# Antibody Fv variants against a stress-response A/B barrel protein

The target is a stress-response A/B barrel domain-containing protein from leotiomyceta.

Target sequence: MTIIHIVLFEFKPTTELELIQEVCKNMLALRHNCVHPRTNRPYIIESSGGRDNSPEGHQGGFSHGFVSHFANEQDRRYYIEEDPAHQAFVKSLDGIIQNVRVVDYEPGKY

Starting Fv, numbered sequentially along each chain: VH: QVQLQESGPGLVKPSQTLSLTCSFSGFYIGGYYRALGWIRQPSGKGLEWLAYIRVYGENVYNPSLKSRLTISKDTSKNQVSLKITSVTAADTAVYFCARIALRAVSYWGQGTLVTVSS VL: DIQMTQSTSSLSASVGDRVTITCRASQRIDDFLAWYQQKPGKAVKLLIYYAKELYSGVPSRFSGSGSGTDYTLTISSLQQEDFATYFCQQGYTKYFTFGQGTKLEIK

The predicted pose of the binder on its target:
């Protein structure tokens, strides 16, 4: 039961490019930094992200998107509720991010 | 460890504004997937969700009560507050602070009784 | 509004019994269903989320099942500390609603 986790960021207008790039690096590093505490094994199967380049103009103010894969609901729960690497990353966004949009789905469930 | 502690007036007269405060600790509210909110329970009755607030996005209010409710936060004090205007006896209830995650209430405060009486 | 109905308001059982509590939604809620335990003088506790996922620290005798509009909480072998009121809740929409509760009493 793979879960696809999509996150869109809008950065504050005053956020410098170098800081945006650092946030992006840290977001992608979560694949390696998020581990189960007993096994110390990474549990995010796949991740990717980048700056929006859509020509259609429907971005709604969001400039960057990220996709992560979880194998099951228990891994997503741990990520959301308990994982200290994820919690530290989320805290580091304070004062940097203007808005966030999150959508999750299981492939093929409509 | 997660802690939620409600503070309220105990007794409020009809037509006045009821103010509630929740002090929280043991978790970071600044994330984009957590919310804090308020649920109430009249004596011997069911639970009624009132409002919740996140760092990002719009506050969410129970549509039937929205005109009377205001939820706000003070992250420097680790507090979330609820105001209910123009109270009546129907607003007498135990009021719970709630931490919302996973489309559920992951943690509940102990509750505080508010009685609306002349 | 999505109405949540717990058809049984009170249920009597003995320690060791298998107990089921049901909850029906007025429309499909795609497994966004939670179960809570409320005891007098104690904080309400989350038991089950996403219809069947056991919350951290909850005893394994509790389980959730169902789909669509019909959901069930099961206690496989009732213990003394399980006598309480149980509520279901939908989280399908941003406007959460609760069932009216089922009180589980000593027979």
């Amino acid at each position: 039961m793979t879960i696809i986790h999509i996150v869109l960021f809008e950065f504050k207008p005053t956020t410098e490019l170098e800081l945006i790039q650092e946030v992006c690096k840290n977001m992608l590093a979560l694949r390696h930094n998020c581990v189960h505490p007993r096994t110390n094994r990474p549990y995010i199967i796949e991740s990717s992200g980048g700056r929006d380049n859509s020509p259609e103009g429907h971005q709604g103010g969001f400039s960057h998107g990220f996709v992560s894969h979880f194998a099951n609901e228990q891994d997503r729960r741990y990520y959301i509720e308990e994982d200290p690497a994820h919690q530290a990353f989320v805290k580091s966004l304070d004062g940097i991010i203007q808005n966030v949009r999150v959508v999750d789905y299981e492939p093929g469930k409509y | 460890q997660v802690q939620l502690q409600e503070s309220g007036p105990g007794l409020v007269k009809p037509s006045q504004t009821l103010s509630l405060t929740c002090s929280f600790s043991g978790f970071y509210i600044g994330g984009y997937y957590r919310a804090l909110g308020w649920i109430r329970q009249p004596s011997g009755k069911g639970l009624e969700w009132l409002a919740y607030i996140r760092v990002y996005g719009e506050n969410v209010y129970n549509p039937s009560l929205k005109s009377r409710l205001t939820i706000s936060k003070d992250t420097s004090k680790n507090q979330v507050s609820l105001k209910i205007t123009s109270v009546t006896a129907a607003d007498t209830a135990v009021y719970f602070c709630a931490r919302i995650a996973l489309r559920a209430v992951s943690y509940w405060g102990q509750g505080t009784l508010v009685t609306v009486s002349s | 509004d999505i109405q949540m109905t717990q058809s049984t308001s009170s249920l009597s059982a003995s320690v060791g019994d298998r107990v089921t509590i049901t909850c029906r939604a007025s429309q499909r809620i795609d497994d966004f269903l939670a179960w809570y335990q409320q005891k007098p003088g104690k904080a309400v506790k989350l038991l089950i989320y996403y219809a069947k996922e056991l919350y951290s620290g909850v005893p394994s005798r509790f389980s959730g099942s169902g789909s669509g509009t019909d959901y069930t909480l099961t206690i496989s072998s009732l213990q003394q500390e399980d006598f309480a009121t149980y509520f279901c809740q939908q989280g399908y929409t941003k406007y959460f609603t609760f069932g009216q509760g089922t009180k589980l009493e000593i027979k």

All structures and effects on binding are computed predictions, not measurements.

## Heavy-chain L102F

Predicted affinity after heavy-chain L102F stands below that of the starting design, which remains the current lead. In CDR-H3, the leucine rests against target R77, I80 and E81. Phenylalanine is also hydrophobic, though larger, but the variant cannot be placed reliably on the target, so its contacts leave the loss unexplained.

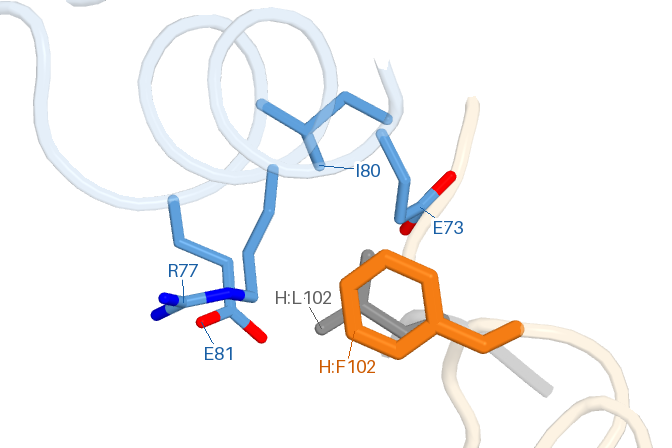
Heavy-chain L102F, with the old side chain in gray, the new one in orange, and target E73, R77, I80 and E81 in blue. Dashes in these pictures mark polar contacts in a single prediction; some don't hold up in repeat predictions, and the text doesn't count them.

## Heavy-chain Y32H and Y56T

The modelled affinity conferred by heavy-chain Y32H and Y56T trails that of the current lead. Y32 in CDR-H1 covers target F9, V100 and V102, while Y56 in CDR-H2 meets target I97, Q98 and V100. The variant's pose is uncertain. Smaller polar residues may cover these largely hydrophobic strands poorly, though neither swap can be blamed individually.

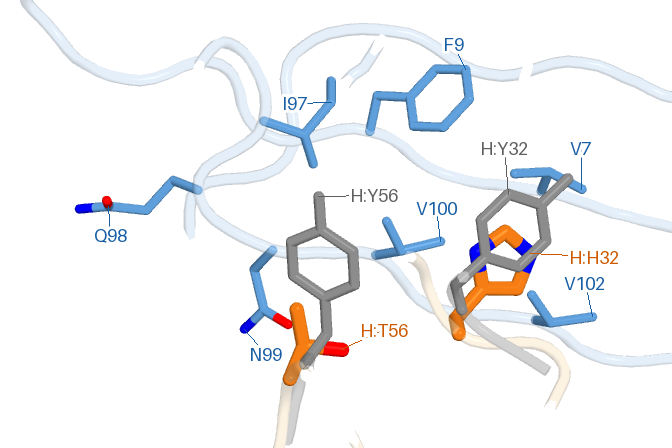
Heavy-chain Y32H and Y56T near target F9, I97, Q98, V100 and V102.

## Heavy-chain Y32V

Heavy-chain Y32V reads as a probable loss in predicted affinity. No dependable binding mode replaces the tyrosine's contacts with target F9, V100 and V102. Since valine is nonpolar but short, hydrophobicity alone appears insufficient without the ring's reach.

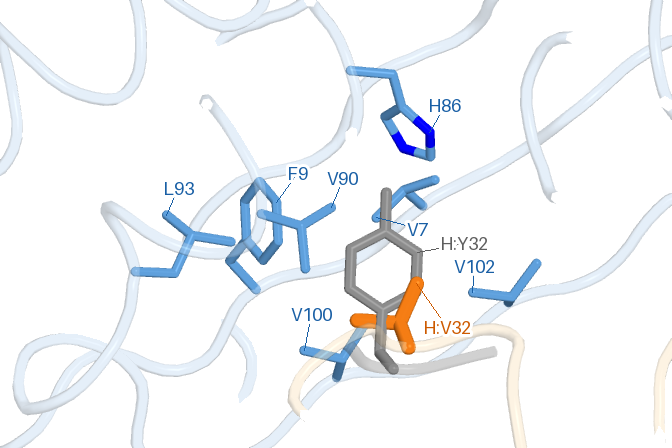
Heavy-chain Y32V among target V7, F9, V90, V100 and V102.

## Heavy-chain Y32P

When heavy-chain Y32P is applied, binding is expected to weaken sharply. The ring that lay against target F9, V100 and V102 is gone, and the complex is poorly defined. Proline also restricts the backbone and lacks an amide hydrogen, so distortion of CDR-H1 may add to the cost.

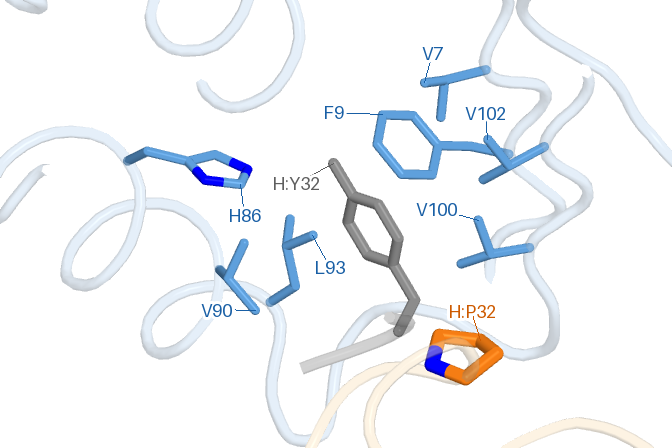
Heavy-chain Y32P laid onto the earlier design's pose, with target F9, V100 and V102.

## Heavy-chain G31Y and A101R

Computed affinity after heavy-chain G31Y and A101R stands below that of the current lead. The glycine only grazes target V90, as the alanine does target E81. The variant has no reliable pose. Either bulky replacement could crowd the interface, but their effects cannot be separated.

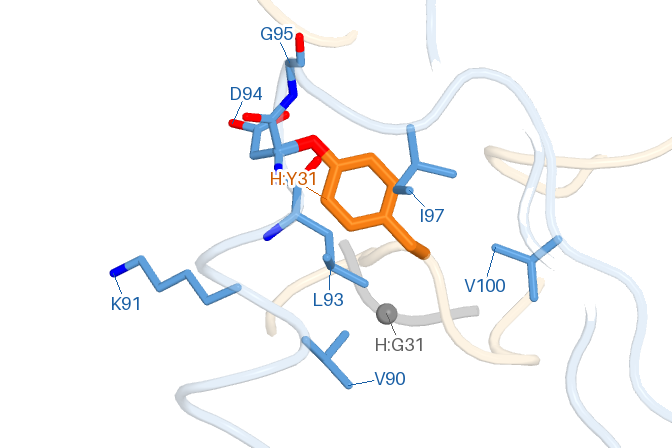
Heavy-chain G31Y beside target V90, K91, L93 and D94.

## Heavy-chain Y28H

The predicted affinity conferred by heavy-chain Y28H roughly equals that of the current lead, and the swap is not kept. Histidine preserves this CDR-H1 position's packing against target V90 and K91 and adds a hydrogen bond to target D94. Elsewhere, heavy-chain L102 loses contact with target E81. Either ring seems adequate here.

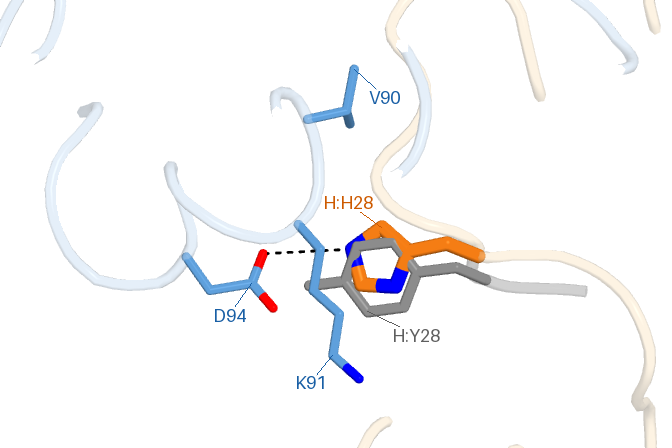
Heavy-chain Y28H with target V90, K91 and D94.

## Light-chain Y50R

Light-chain Y50R reads as a probable gain in modelled affinity, and this variant becomes the current lead. The CDR-L2 tyrosine touched target E73 and hydrogen-bonded to target E106, whereas the arginine sits near the like-charged target R76. Heavy-chain R34 and L102 also lose their contacts with target E81.

These changes do not explain the gain. General attraction to the nearby glutamates is possible, but this model shows no salt bridge from the new arginine.

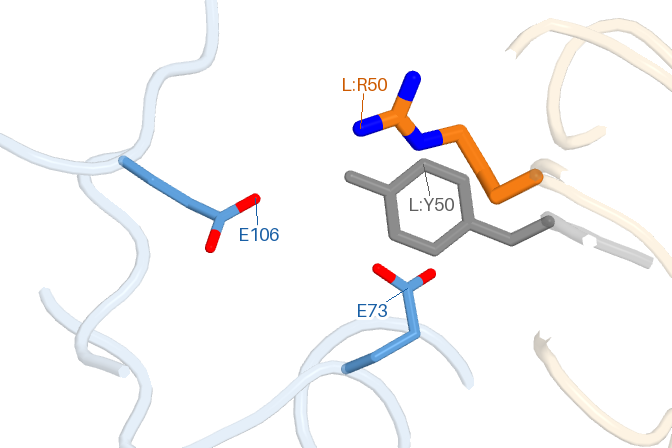
Light-chain Y50R with target E73 and E106.

## Heavy-chain R34W and light-chain Y49H

When heavy-chain R34W and light-chain Y49H are applied, binding is predicted to stay about the same, and neither is retained. In CDR-H1, tryptophan trades a hydrogen bond with the target I80 backbone for packing against target E81. The light-chain framework tyrosine had hydrogen-bonded to target E73 and lain against E73 and R77, while histidine merely brushes R77. Light-chain R50 gains salt bridges to target E73 and E106, so gains and losses may cancel.

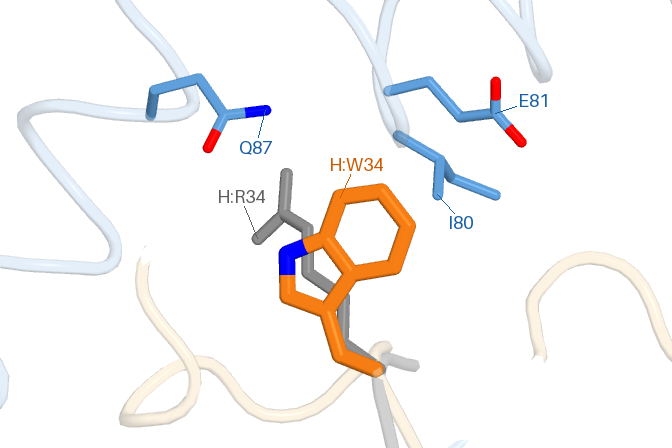
Heavy-chain R34W near target I80, E81 and Q87.

## Light-chain Y49D

Predicted affinity after light-chain Y49D stands far below that of the current lead. The tyrosine's contacts with target E73 and R77 give way to an uncertain pose. Beyond removing the ring, aspartate would put a negative charge near target E73, making repulsion a plausible cause.

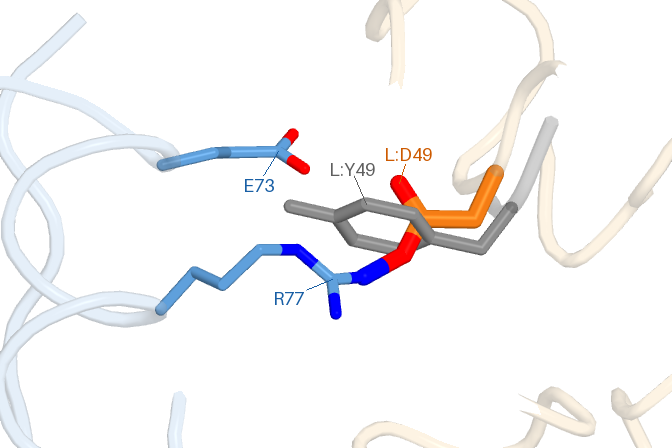
Light-chain Y49D with target E73 and R77.

## Heavy-chain Y56K and R99L

The computed affinity conferred by heavy-chain Y56K and R99L trails that of the current lead by a wide margin. The tyrosine lay along target I97 through V100, and the CDR-H3 arginine formed a salt bridge with target E81. No trustworthy pose emerges. Lysine lacks a flat aromatic face and leucine cannot pair with a charge, so either swap or both may be responsible.

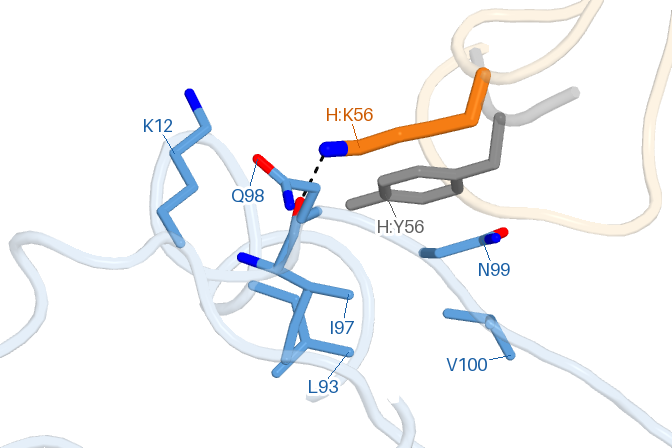
Heavy-chain Y56K beside target K12, I97, Q98, N99 and V100.

## Light-chain Y49N

Light-chain Y49N probably makes no real difference to predicted affinity and is not carried forward. Asparagine gives up the contacts with target E73 and R77 and forms no lasting ones of its own. Among other shifts, heavy-chain Y32 reaches target V90 and heavy-chain L102 regains target E81, while heavy-chain R99 loses its salt bridge.

The light-chain ring therefore seems dispensable. Because asparagine resembles aspartate in size, the comparison points to charge as the problem with light-chain Y49D.

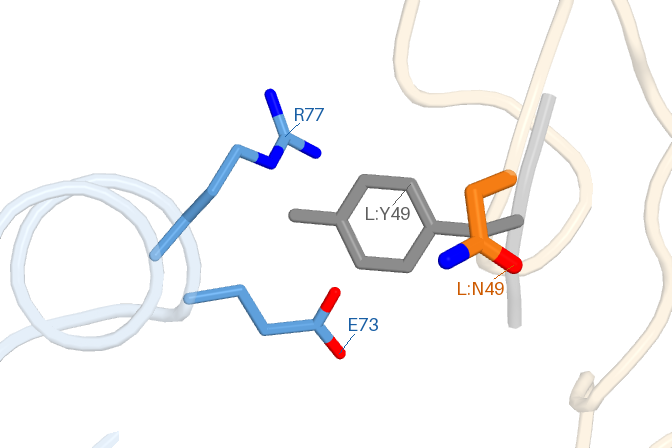
Light-chain Y49N with target E73 and R77.

## Heavy-chain R34Y

When heavy-chain R34Y is applied, binding is expected to strengthen, and the swap joins light-chain Y50R in the current lead. The arginine's hydrogen bond to the target I80 backbone is replaced by ring packing against target E81. Light-chain R50 forms salt bridges with target E73 and E106 but also nears target K109, and light-chain Y49 loses its hydrogen bond to target E73.

The packing and salt bridges may account for the gain, although similar contacts brought no net benefit when heavy-chain R34W accompanied light-chain Y49H.

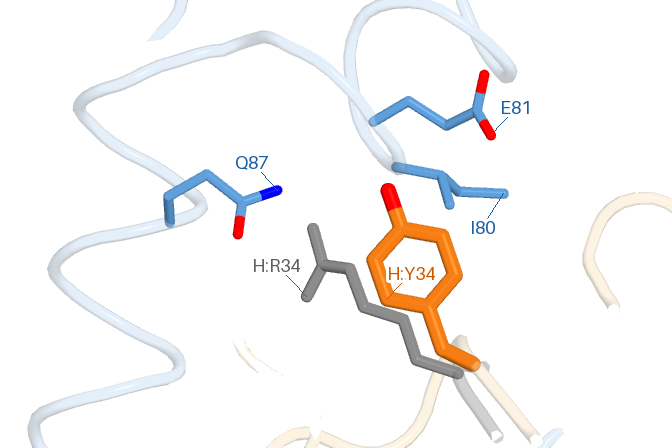
Heavy-chain R34Y near target I80, E81 and Q87.

## Heavy-chain S106H and light-chain Y49R

Modelled affinity after heavy-chain S106H and light-chain Y49R stands far below that of the current lead. The CDR-H3 serine scarcely reached target E81, and the tyrosine rested on target E73 and R77. The variant's placement is unreliable. Repulsion between the new arginine and target R77 is conceivable, as is crowding by histidine, but neither swap is isolated.

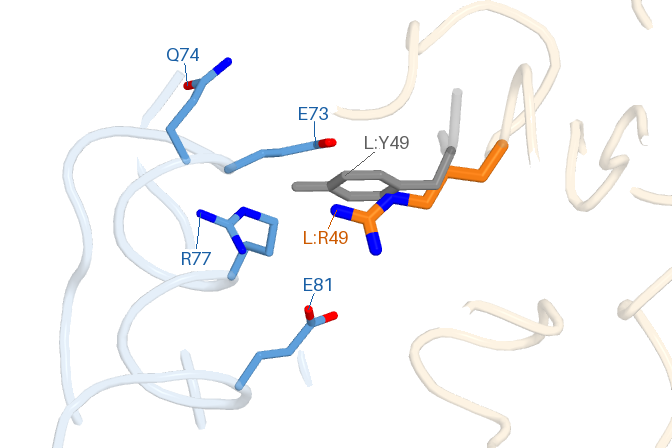
Light-chain Y49R among target E73, Q74, R77 and E81.

## Heavy-chain G31N and L102F

The predicted affinity conferred by heavy-chain G31N and L102F exceeds that of the current lead, and both are kept. Where glycine hardly met target V90, asparagine packs against it and hydrogen-bonds to target Q87. Phenylalanine spans target R77, I80 and E81, whereas leucine by this stage touched only R77. Light-chain Y49 recovers its hydrogen bond to target E73, and heavy-chain Y33 loses one to target H86.

Heavy-chain L102F alone was unfavorable in the starting design. Its effect may depend on the other swaps, or the asparagine may outweigh a continuing cost.

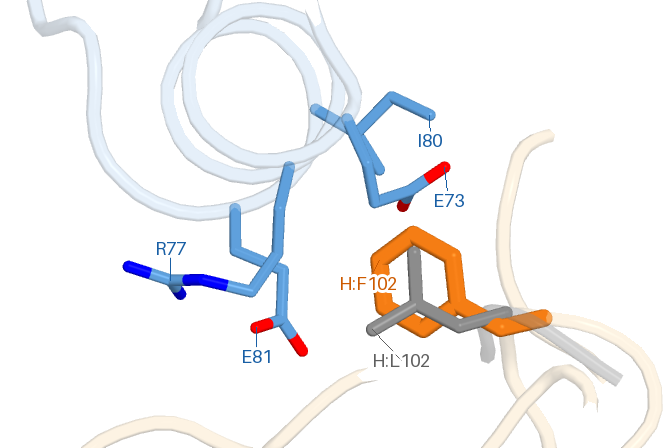
Heavy-chain L102F with target E73, R77, I80 and E81.

## Light-chain R50Y

Light-chain R50Y, a reversion, probably leaves computed affinity unchanged, so the current lead keeps arginine. That arginine forms a salt bridge with target E106 but lies close to target R76. Tyrosine instead hydrogen-bonds to target E106 and K109, while light-chain Y49 and the light-chain L54 backbone gain hydrogen bonds to target R77. Arginine's earlier advantage thus appears to depend on the surrounding sequence.

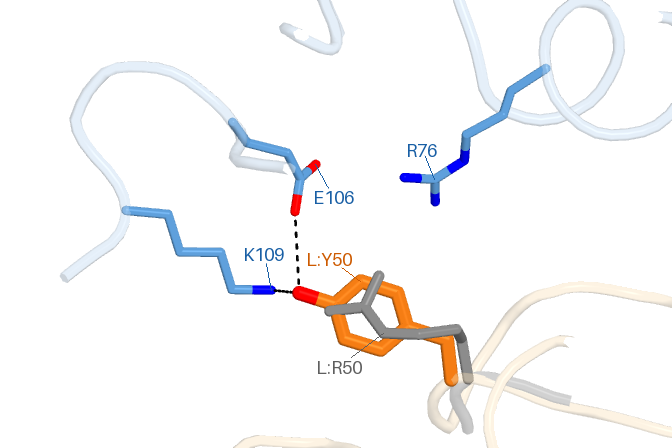
Light-chain R50Y with target R76, E106 and K109.

## Heavy-chain G31N, R34Y and L102F with light-chain Y50R

The best design overall carries these four swaps. Its predicted affinity is far above that of the start, and its interface is modelled with confidence.

Final Fv: VH: QVQLQESGPGLVKPSQTLSLTCSFSGFYIGNYYYALGWIRQPSGKGLEWLAYIRVYGENVYNPSLKSRLTISKDTSKNQVSLKITSVTAADTAVYFCARIAFRAVSYWGQGTLVTVSS VL: DIQMTQSTSSLSASVGDRVTITCRASQRIDDFLAWYQQKPGKAVKLLIYRAKELYSGVPSRFSGSGSGTDYTLTISSLQQEDFATYFCQQGYTKYFTFGQGTKLEIK

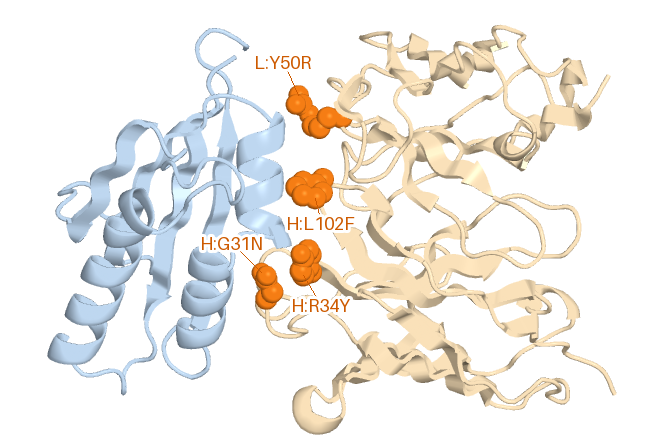
The whole final complex, with the target in pale blue, the binder in pale orange, and side chains that differ from the start as orange spheres.

## What the predictions favor

On the target's strands, the predictions favor large aromatic side chains: heavy-chain Y32 over target F9 and V100 and, less certainly, heavy-chain Y56 along target I97 through V100. On the helices, they favor heavy-chain Y34 and F102 around target R77, I80 and E81, together with a compact polar heavy-chain N31 at target Q87 and V90. Heavy-chain N31 and F102 are supported only as a pair.

Heavy-chain R99 and light-chain Y55 also engage target E81, and heavy-chain Y33 meets target H5, I80 and H86, though none is tested alone. Heavy-chain position 28 accepts tyrosine or histidine, and light-chain position 50 ultimately accepts arginine or tyrosine, both able to bond with target E106.

The predictions disfavor valine and especially proline at heavy-chain position 32, and aspartate, perhaps any charge, at light-chain position 49. They also argue against placing bulky residues at both heavy-chain positions 31 and 101, or giving up heavy-chain Y56 and R99 together.